The target was a bacterial octanoyltransferase, an enzyme that transfers an octanoyl group onto proteins during lipoic acid biosynthesis.

Target sequence: MKWHLLRLGIVDYEQAHSLQKQILQDRIDNKCTDHLILLQHNPVITIGRGGDNKNIIVPQTVLDSFHIKVYEIERGGDVTYHGPGQLTGYPIIDLRNYKKDVHWYLRQLEETIIRFLSYYNIVGKRVSGLTGVWVDDEKIAAIGVAVKRWVTYHGFALNINPDLSHFKLINPCGITDKEVTSLVKILGFNVDMAEVEDKIVSAFSDIFNVEIGIYG

The starting design was a 94-residue minibinder: KKKKDDDDDDDDFNGKGGSNAAFVFDGDNDPEPILKEIKNLFRRLIKLMKKQKKKPSEELKEEIKDIIEMIQVMFKELVEVMEKQEEEEEKKKQ

This is the structural model for those sequences.
């Protein structure tokens, strides 16, 4: 099976969400192949269908001073943050060609990120009862998805080099009890986002057993 | 000092109005496809329960648990779609 790759750089959330929904509908209608969208966002907070804006723990005036917009969206999970230095991935995958099982898909996403981390000799872990990937009890990736007619959308956010202090805006305690980390924080040196994207594509290709590229 | 309660972000069993599932099923405001998939999931569940009864395993237990959660999420979506459909029909009569 083949996935079409889109690498978009930094994109405003609304524009990326519209593109995601367009590709989702085209995939449902069998007008395109499976897709992997890789991108970063300008600073934004999103609230999933399990969430409440009460988990944004600062006044609106603080969000405005950071130029951070808030959107309520379709994905599973609660509140999360996106911003430059965080790699966001949206796989638009027809699960009917793999397994009609959303838990299998979530575990595949976790495994992909764990495989990606292994390329840097970093041991990523799951935590029982939670979704996402941790390194030494700190969260490096968040996962939340939606499925429409067995086609996936939304996906994962992987911390490469974001401003980690922005995660404090969404912690109910005002302090990060599950501390977050990033690839650059663990390595102690900067990495090229293009190189990171190449490696995450390789991890996806291995874990899903697919070819990923630009097909046109 | 500081260790926040782990319940808030990653123990997120919040759903719509209290759920914390890491996924949702988007029903497209049409109850018929949702109902079809619920029926298919029940068929899969019954097959797995028969397998578990014959030869119990932890892997089968996890598969059964996973299917039950998918059914629960799809039932929530079915109810929401049916309520939206009823609201739209009432608006057309007014």
């Amino acid at each position: 099976m083949k996935w079409h790759l889109l690498r978009l750089g930094i994109v405003d959330y609304e524009q990326a969400h519209s593109l995601q929904k367009q590709i989702l509908q085209d995939r449902i209608d069998n007008k395109c192949t499976d897709h992997l969208i890789l991108l970063q966002h300008n600073p934004v907070i999103t609230i999933g269908r399990g969430g409440d804006n009460k988990n944004i723990i600062v006044p609106q005036t603080v969000l405005d001073s950071f130029h951070i917009k808030v959107y309520e969206i379709e994905r599973g999970g609660d509140v999360t943050y996106h911003g430059p230095g965080q790699l966001t991935g949206y796989p638009i995958i027809d699960l009917r060609n793999y397994k009609k099982d959303v838990h299998w898909y979530l575990r595949q996403l976790e495994e992909t990120i764990i495989r990606f981390l292994s390329y840097y000799n970093i041991v990523g872990k799951r935590v029982s009862g939670l979704t996402g990937v941790w390194v030494d009890d700190e969260k490096i990736a968040a996962i939340g998805v939606a499925v429409k007619r067995w086609v996936t959308y939304h996906g994962f956010a992987l911390n490469i080099n974001p401003d980690l202090s922005h995660f404090k805006l969404i912690n109910p305690c005002g302090i990060t009890d599950k501390e977050v980390t990033s690839l650059v924080k663990i390595l102690g040196f900067n990495v090229d986002m293009a190189e990171v994207e190449d490696k995450i594509v390789s991890a996806f290709s291995d874990i899903f057993n697919v070819e990923i590229g630009i097909y046109g | 000092k500081k260790k926040k309660d782990d319940d808030d972000d990653d123990d997120d069993f919040n759903g719509k109005g209290g759920s914390n599932a890491a996924f949702v099923f988007d029903g497209d405001n049409d109850p018929e496809p949702i109902l079809k998939e619920i029926k298919n999931l029940f068929r899969r569940l019954i097959k797995l329960m028969k397998k578990q009864k014959k030869k119990p395993s932890e892997e089968l237990k996890e598969e059964i648990k996973d299917i039950i959660e998918m059914i629960q999420v799809m039932f929530k979506e079915l109810v929401e779609v049916m309520e939206k459909q009823e609201e739209e029909e009432e608006k057309k009569k007014q």

The site centered on a target strand containing Val145, Ala146 and Val147. Around it lay a hydrophobic patch formed by Val102, His103, Leu106 and Trp150, and a rim rich in basic residues, including Arg49, Lys100 and Lys148. The starting binder paired a short strand of its own with the target strand through backbone hydrogen bonds, while two helices reached the surrounding surface. All structures here were computer models, and the binding outcomes were predicted from them rather than measured.

## Trial 1: Binder positions 3 and 66

Changing lysine 3 to aspartate and aspartate 66 to methionine made a far poorer predicted binder than the starting design. Lys3 had no stable contact with the target. Asp66 had rested against target His103 and formed a salt bridge with target Arg107, although it also lay near the like-charged target Asp101. The variant could not be placed reliably, so the loss of a polar group at 66 was a plausible but unproven cause.

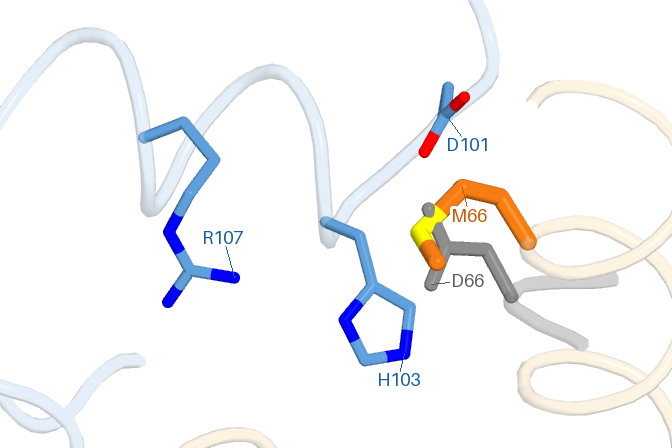
Binder aspartate 66 to methionine near target Asp101, His103 and Arg107, with the old side chain gray, the new one orange and target residues blue. In every panel, a dashed line is a polar contact in that particular model; the text follows the consensus of the predictions, so the two can differ.

## Trial 2: Binder positions 10 and 24

With aspartate 10 to tryptophan and valine 24 to tyrosine, computed binding fell sharply, and no dependable complex emerged. Asp10 had been free of the target, but Val24 sat in the paired strand. Its backbone bonded to target Val145 and Val147, and its side chain fitted against target Arg49, Arg75 and Ala146. A large aromatic ring probably lacked room there.

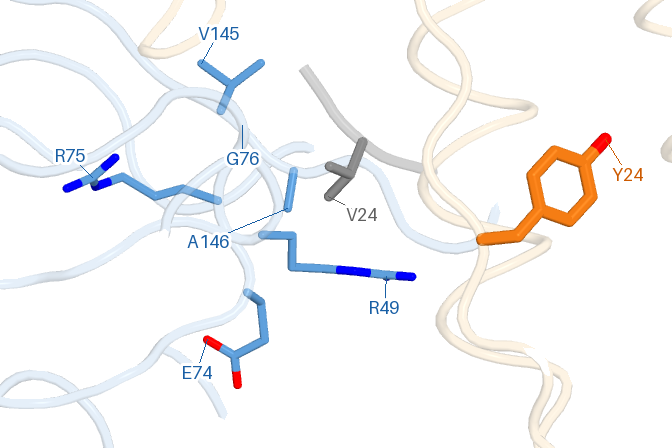
Binder valine 24 to tyrosine, laid onto the earlier pose, among target Arg49, Glu74, Arg75 and Ala146.

## Trial 3: Binder positions 11 and 22

The variant with aspartate 11 to leucine and alanine 22 to valine scored below the starting design in predicted binding. It also adopted a different pose, in which the previously unengaged position 11 touched target Tyr153. Ala22 had nestled against target Thr131 and bonded to the backbone of target Val145, whereas Val22 paired with target Val147. The branched side chain may have been too bulky to preserve the original strand register.

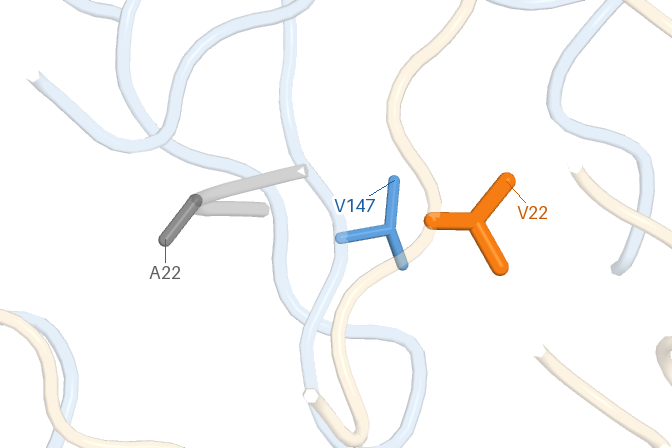
Binder alanine 22 to valine beside target Val147, with the old binder laid onto the new pose.

## Trial 4: Binder positions 69 and 77

Computed binding went down steeply after glutamate 69 to aspartate and glutamate 77 to isoleucine. Both residues belonged to the binder's last helix, where Glu69 had hydrogen-bonded to target His103 and Glu77 had formed a salt bridge with target Arg49. Aspartate has a shorter reach and isoleucine no charge, so both links were at risk, but the model was too uncertain to show which mattered.

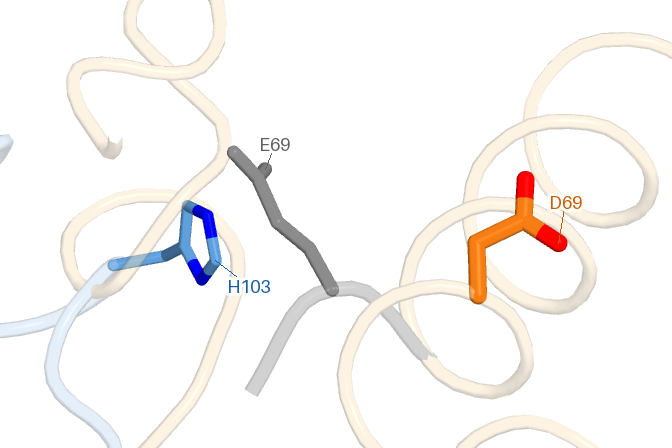
Binder glutamate 69 to aspartate, laid onto the earlier pose, beside target His103.

## Trial 5: Binder positions 10, 14, 23 and 37

Aspartate 10 to tyrosine, asparagine 14 to glutamate, phenylalanine 23 to leucine and glutamate 37 to asparagine together gave a poorer predicted binder. The pose changed. Phe23 had covered target Val102, His103 and Leu106, while Leu23 left that patch and bonded to the backbone of target Val147. Asn37 lost the links that Glu37 had made to target Lys100 and Trp150. Glu14 lay near the like-charged target Glu74, and position 10 remained unengaged. Losing the aromatic anchor may have let the strand slip, although no edit was isolated.

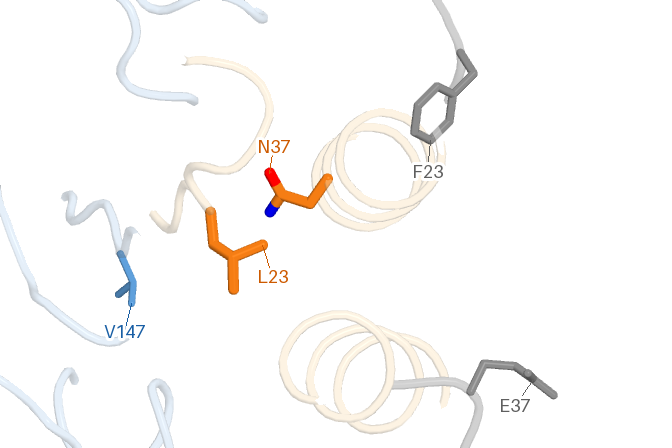
Binder phenylalanine 23 to leucine and glutamate 37 to asparagine, with target Val147 drawn and the old binder laid onto the new pose.

## Trial 6: Binder positions 5, 22, 66 and 69

Combining aspartate 5 to leucine, alanine 22 to glutamine, aspartate 66 to asparagine and glutamate 69 to methionine sent computed binding far down. No trustworthy pose was found. Asp5 had made no lasting contact, while the edits at 66 and 69 removed acidic groups beside target His103. Glutamine also put a long side chain where alanine had fitted against target Thr131, again suggesting crowding at 22.

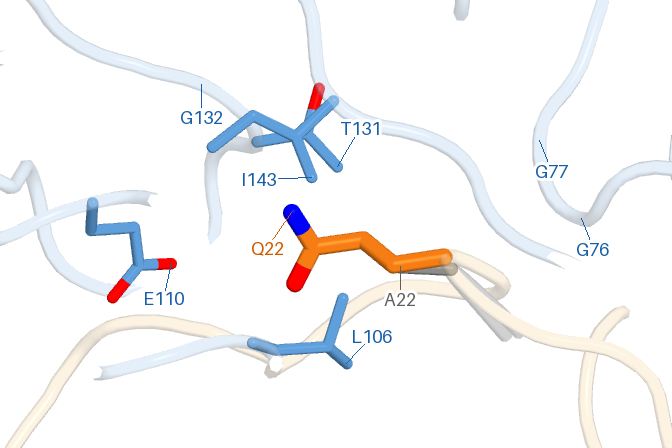
Binder alanine 22 to glutamine near target Gly76, Gly77, Leu106 and Thr131.

## Trial 7: Binder positions 23 and 24

Phenylalanine 23 to tyrosine and valine 24 to threonine produced a better predicted binder, which replaced the starting design as the current lead. Tyr23 kept the ring against target Val102, His103 and Leu106, extended to target Val145, and added a hydrogen bond to His103. Thr24 preserved the strand pairing and the contact with target Arg49. It gave up target Arg75 and Ala146 but hydrogen-bonded to the backbone of target Glu74. The pose shifted, and binder Pro33 left target Arg149. Each edit added a hydroxyl while roughly preserving shape, and either could have helped.

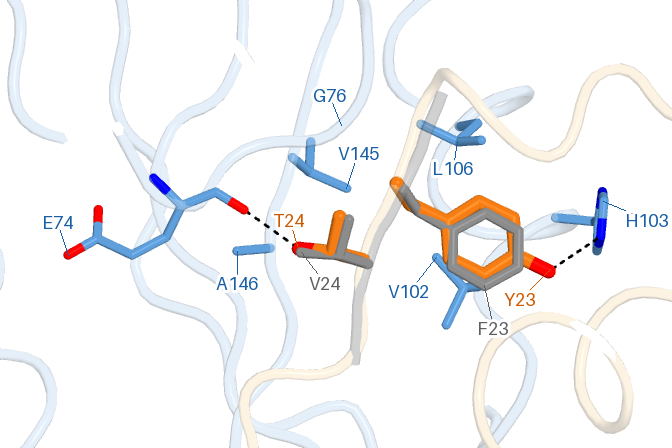
Binder phenylalanine 23 to tyrosine and valine 24 to threonine among target Glu74, Val102, His103, Leu106 and Val145.

## Trial 8: Binder positions 70 and 80

After methionine 70 to leucine and glutamate 80 to arginine, the design scored far below the current lead in predicted binding. Met70 had spanned target Asp101, Val102 and Trp150, but the shorter, branched leucine reached only Trp150. Binder Tyr23 also lost its hydrogen bond to target His103, and binder Phe25 lost touch with target Val102, suggesting that methionine supported the whole cluster. At 80, a salt bridge with target Arg49 became a contact between like charges.

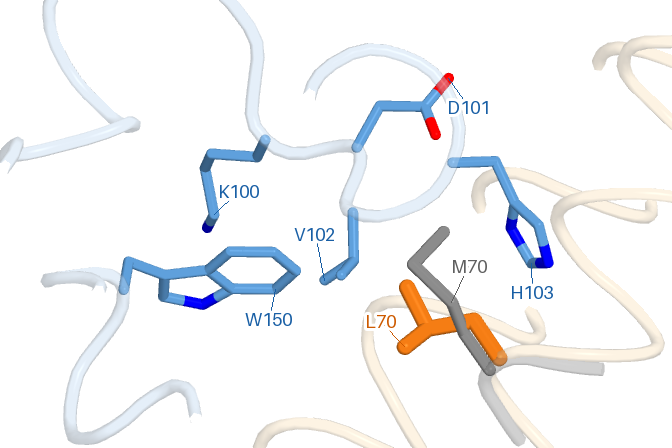
Binder methionine 70 to leucine near target Asp101, Val102, His103 and Trp150.

## Trial 9: Binder positions 22, 63, 66 and 80

Computed binding went up with alanine 22 to serine, glutamate 63 to aspartate, aspartate 66 to asparagine and glutamate 80 to arginine, and all were carried forward. Ser22 was small enough to keep the backbone bond to target Val145 and added a hydrogen bond to target Thr131. Asp63 turned a glancing contact with target Lys99 into a salt bridge, though it lay near target Asp101. Asn66 stayed against target His103, giving up the bridge to target Arg107 but escaping repulsion from Asp101.

The pose shifted, and neither Arg80 nor binder Glu77 formed a salt bridge with target Arg49. That Arg80 was tolerated here pointed to Leu70 as the likelier problem in trial 8.

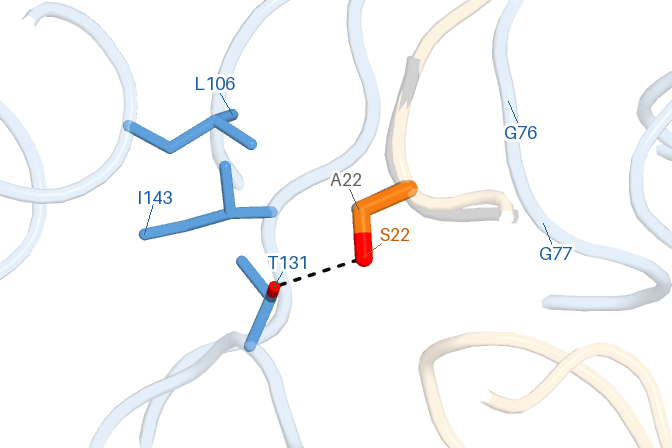
Binder alanine 22 to serine near target Gly77, Leu106, Thr131 and Ile143.

## Trial 10: Binder positions 13, 21, 22 and 69

Phenylalanine 13 to methionine, alanine 21 to glycine, serine 22 to lysine and glutamate 69 to lysine yielded a much poorer predicted binder, with no well-defined placement. Phe13 had touched target Lys139, Ala21 had bonded to the backbone of target Gly77, and Glu69 had lain against target His103. Glycine could have loosened the loop, and the charge reversal at 69 could have hurt. Lys22 also continued the pattern of larger residues faring badly beside target Thr131.

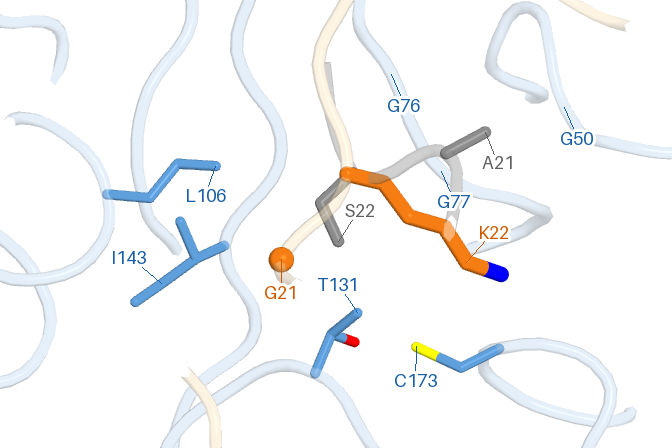
Binder serine 22 to lysine and alanine 21 to glycine near target Gly50, Gly77, Leu106 and Thr131.

## Trial 11: Binder positions 1, 3, 11 and 26

Lysine 1 to arginine, lysine 3 to glutamine, aspartate 11 to glycine and aspartate 26 to asparagine left computed binding about the same, and the current lead was kept. Positions 1 and 3 stayed clear of the target. Gly11 lost a salt bridge with target Lys139, while binder Glu77 regained its bridge to target Arg49 in a shifted pose. Asn26 retained the hydrogen bonds to target Val147 and Tyr153 and the contact with target Lys148, suggesting that charge was dispensable at 26.

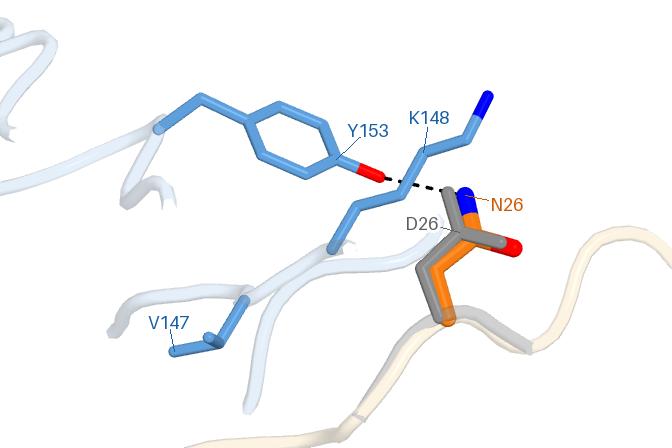
Binder aspartate 26 to asparagine beside target Val147, Lys148 and Tyr153.

## Trial 12: Binder positions 5, 19, 27 and 33

A variant carrying aspartate 5 to leucine, serine 19 to arginine, glycine 27 to phenylalanine and proline 33 to glutamate scored above the current lead in predicted binding and took its place. Positions 5 and 27 had no stable target contacts before or after. Ser19 had grazed target Gly129, and Arg19 also brushed target Leu130 and Ile175. Glu33 came just within reach of target Arg149. As the pose shifted, binder Glu77 recovered its salt bridge with target Arg49, while binder Glu37 lost its bridge to target Lys100. These contacts did not clearly explain the gain.

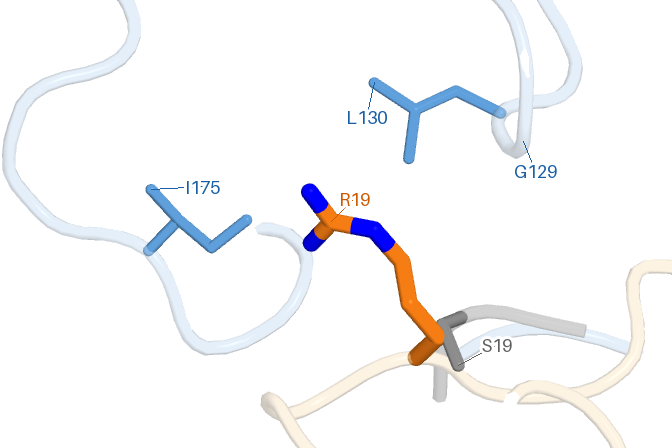
Binder serine 19 to arginine near target Gly129, Leu130 and Ile175.

## Trial 13: Binder positions 24, 25, 26 and 44

Threonine 24 to aspartate, phenylalanine 25 to leucine, aspartate 26 to serine and arginine 44 to serine lowered computed binding greatly. Asp24 gained a salt bridge with target Arg49 but lost the hydrogen bond to target Glu74. Leu25 still met target Val147 and Trp150 but no longer reached target Val102. Ser26 added a backbone bond to target Arg149 while losing target Lys148 and Tyr153, and Ser44 lost the hold on target Lys100. In the shifted pose, binder Tyr23 and Met70 also lost hydrophobic contacts. The new interactions apparently could not compensate for this looser fit.

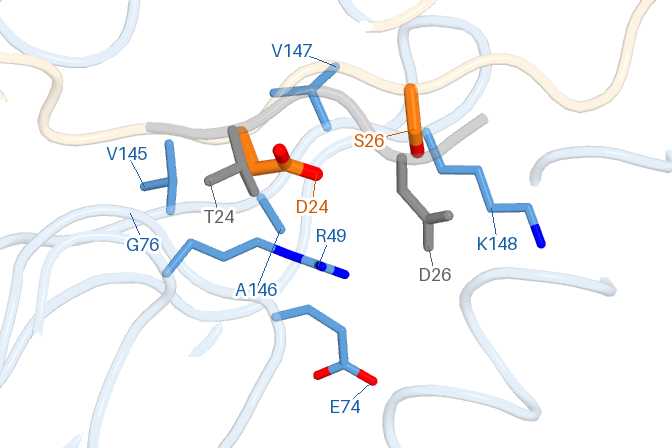
Binder threonine 24 to aspartate and aspartate 26 to serine near target Arg49, Glu74, Val147 and Lys148.

## Trial 14: Binder positions 22, 24, 67 and 69

With serine 22 to alanine, threonine 24 to valine, isoleucine 67 to threonine and glutamate 69 to methionine, the design scored level with the current lead in predicted binding and was not adopted. Ala22 and Val24 traded their side-chain hydrogen bonds for contacts with target Leu106, and with target Arg75 and Ala146, respectively. Met69 stayed against target His103 without a hydrogen bond, and position 67 remained off the interface.

Size therefore seemed more important than polarity at 22 and 24, hinting that Tyr23 had contributed more in trial 7. Because Leu5, Asn66 and Met69 had now each been tolerated, Gln22 became the main suspect in trial 6.

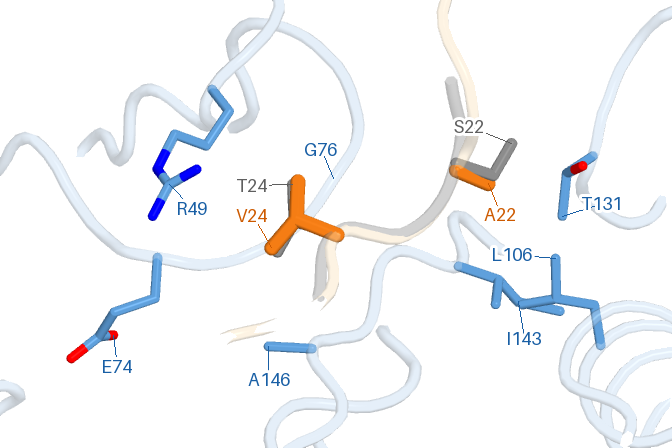
Binder threonine 24 to valine and serine 22 to alanine near target Arg49, Glu74, Leu106, Thr131 and Ala146.

## Trial 15: Binder positions 11 and 76

Computed binding held roughly steady after aspartate 11 to glutamate and lysine 76 to valine, so neither edit was kept. Neither original residue had a stable target contact in the current lead. Although the pose shifted, Glu11 only skimmed target Leu130 and Val76 made no lasting contact, consistent with peripheral roles.

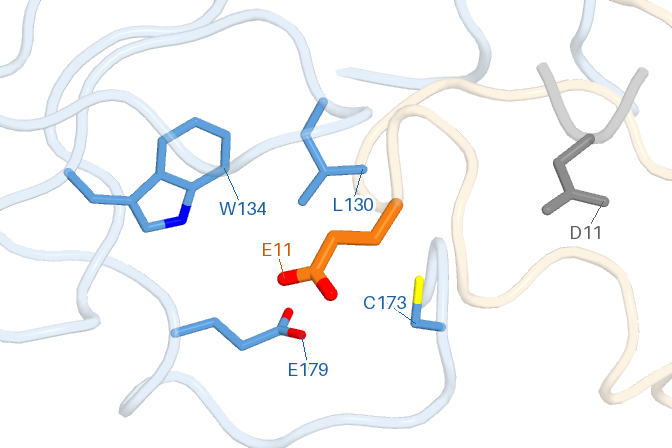
Binder aspartate 11 to glutamate near target Leu130, Trp134, Cys173 and Glu179, with the old binder laid onto the new pose.

## What the predictions favored

The best design came from trial 12 and also carried the edits of trials 7 and 9. It was a far better predicted binder than the starting design, with a confidently modeled interface.

Final sequence: KKKKLDDDDDDDFNGKGGRNASYTFDFDNDPEEILKEIKNLFRRLIKLMKKQKKKPSEELKEDIKNIIEMIQVMFKELVRVMEKQEEEEEKKKQ

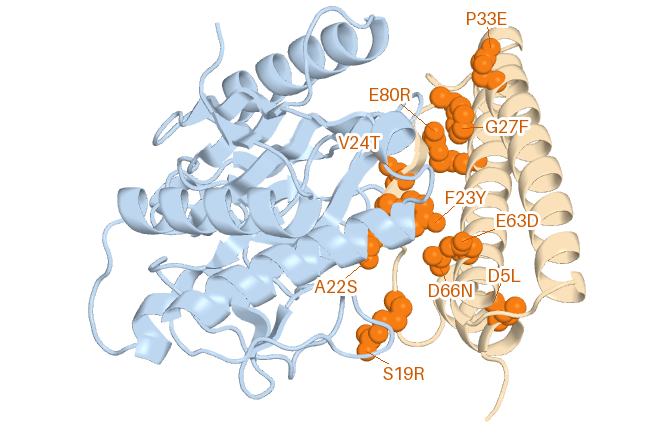
The final complex, with the target pale blue, the binder pale orange and side chains that differ from the start shown as orange spheres.

The predictions favored a binder whose residues 22 to 26 stayed in register with target Val145 and Val147, although edits always came in groups and individual preferences were inferred. Binder position 22 suited alanine or serine beside target Thr131, and 24 suited valine or threonine beside target Arg49. Tyrosine at 23 covered target Val102, His103 and Leu106, with Phe25 and Met70 completing the hydrophobic cluster against Val102 and Trp150. Aspartate or asparagine at 26 reached target Tyr153.

Around this core, the favored binder set Glu37 against target Trp150, Arg44 at the backbone of target Lys100, Asp63 by target Lys99 and Glu77 by target Arg49. Asparagine at 66 and glutamate or methionine at 69 lay against target His103. Individual rim salt bridges appeared negotiable. The changes to avoid were residues larger than serine at 22, a bulky or acidic residue at 24, leucine in place of the rings at 23 and 25 or the methionine at 70, and shortened side chains at 26, 37 and 44.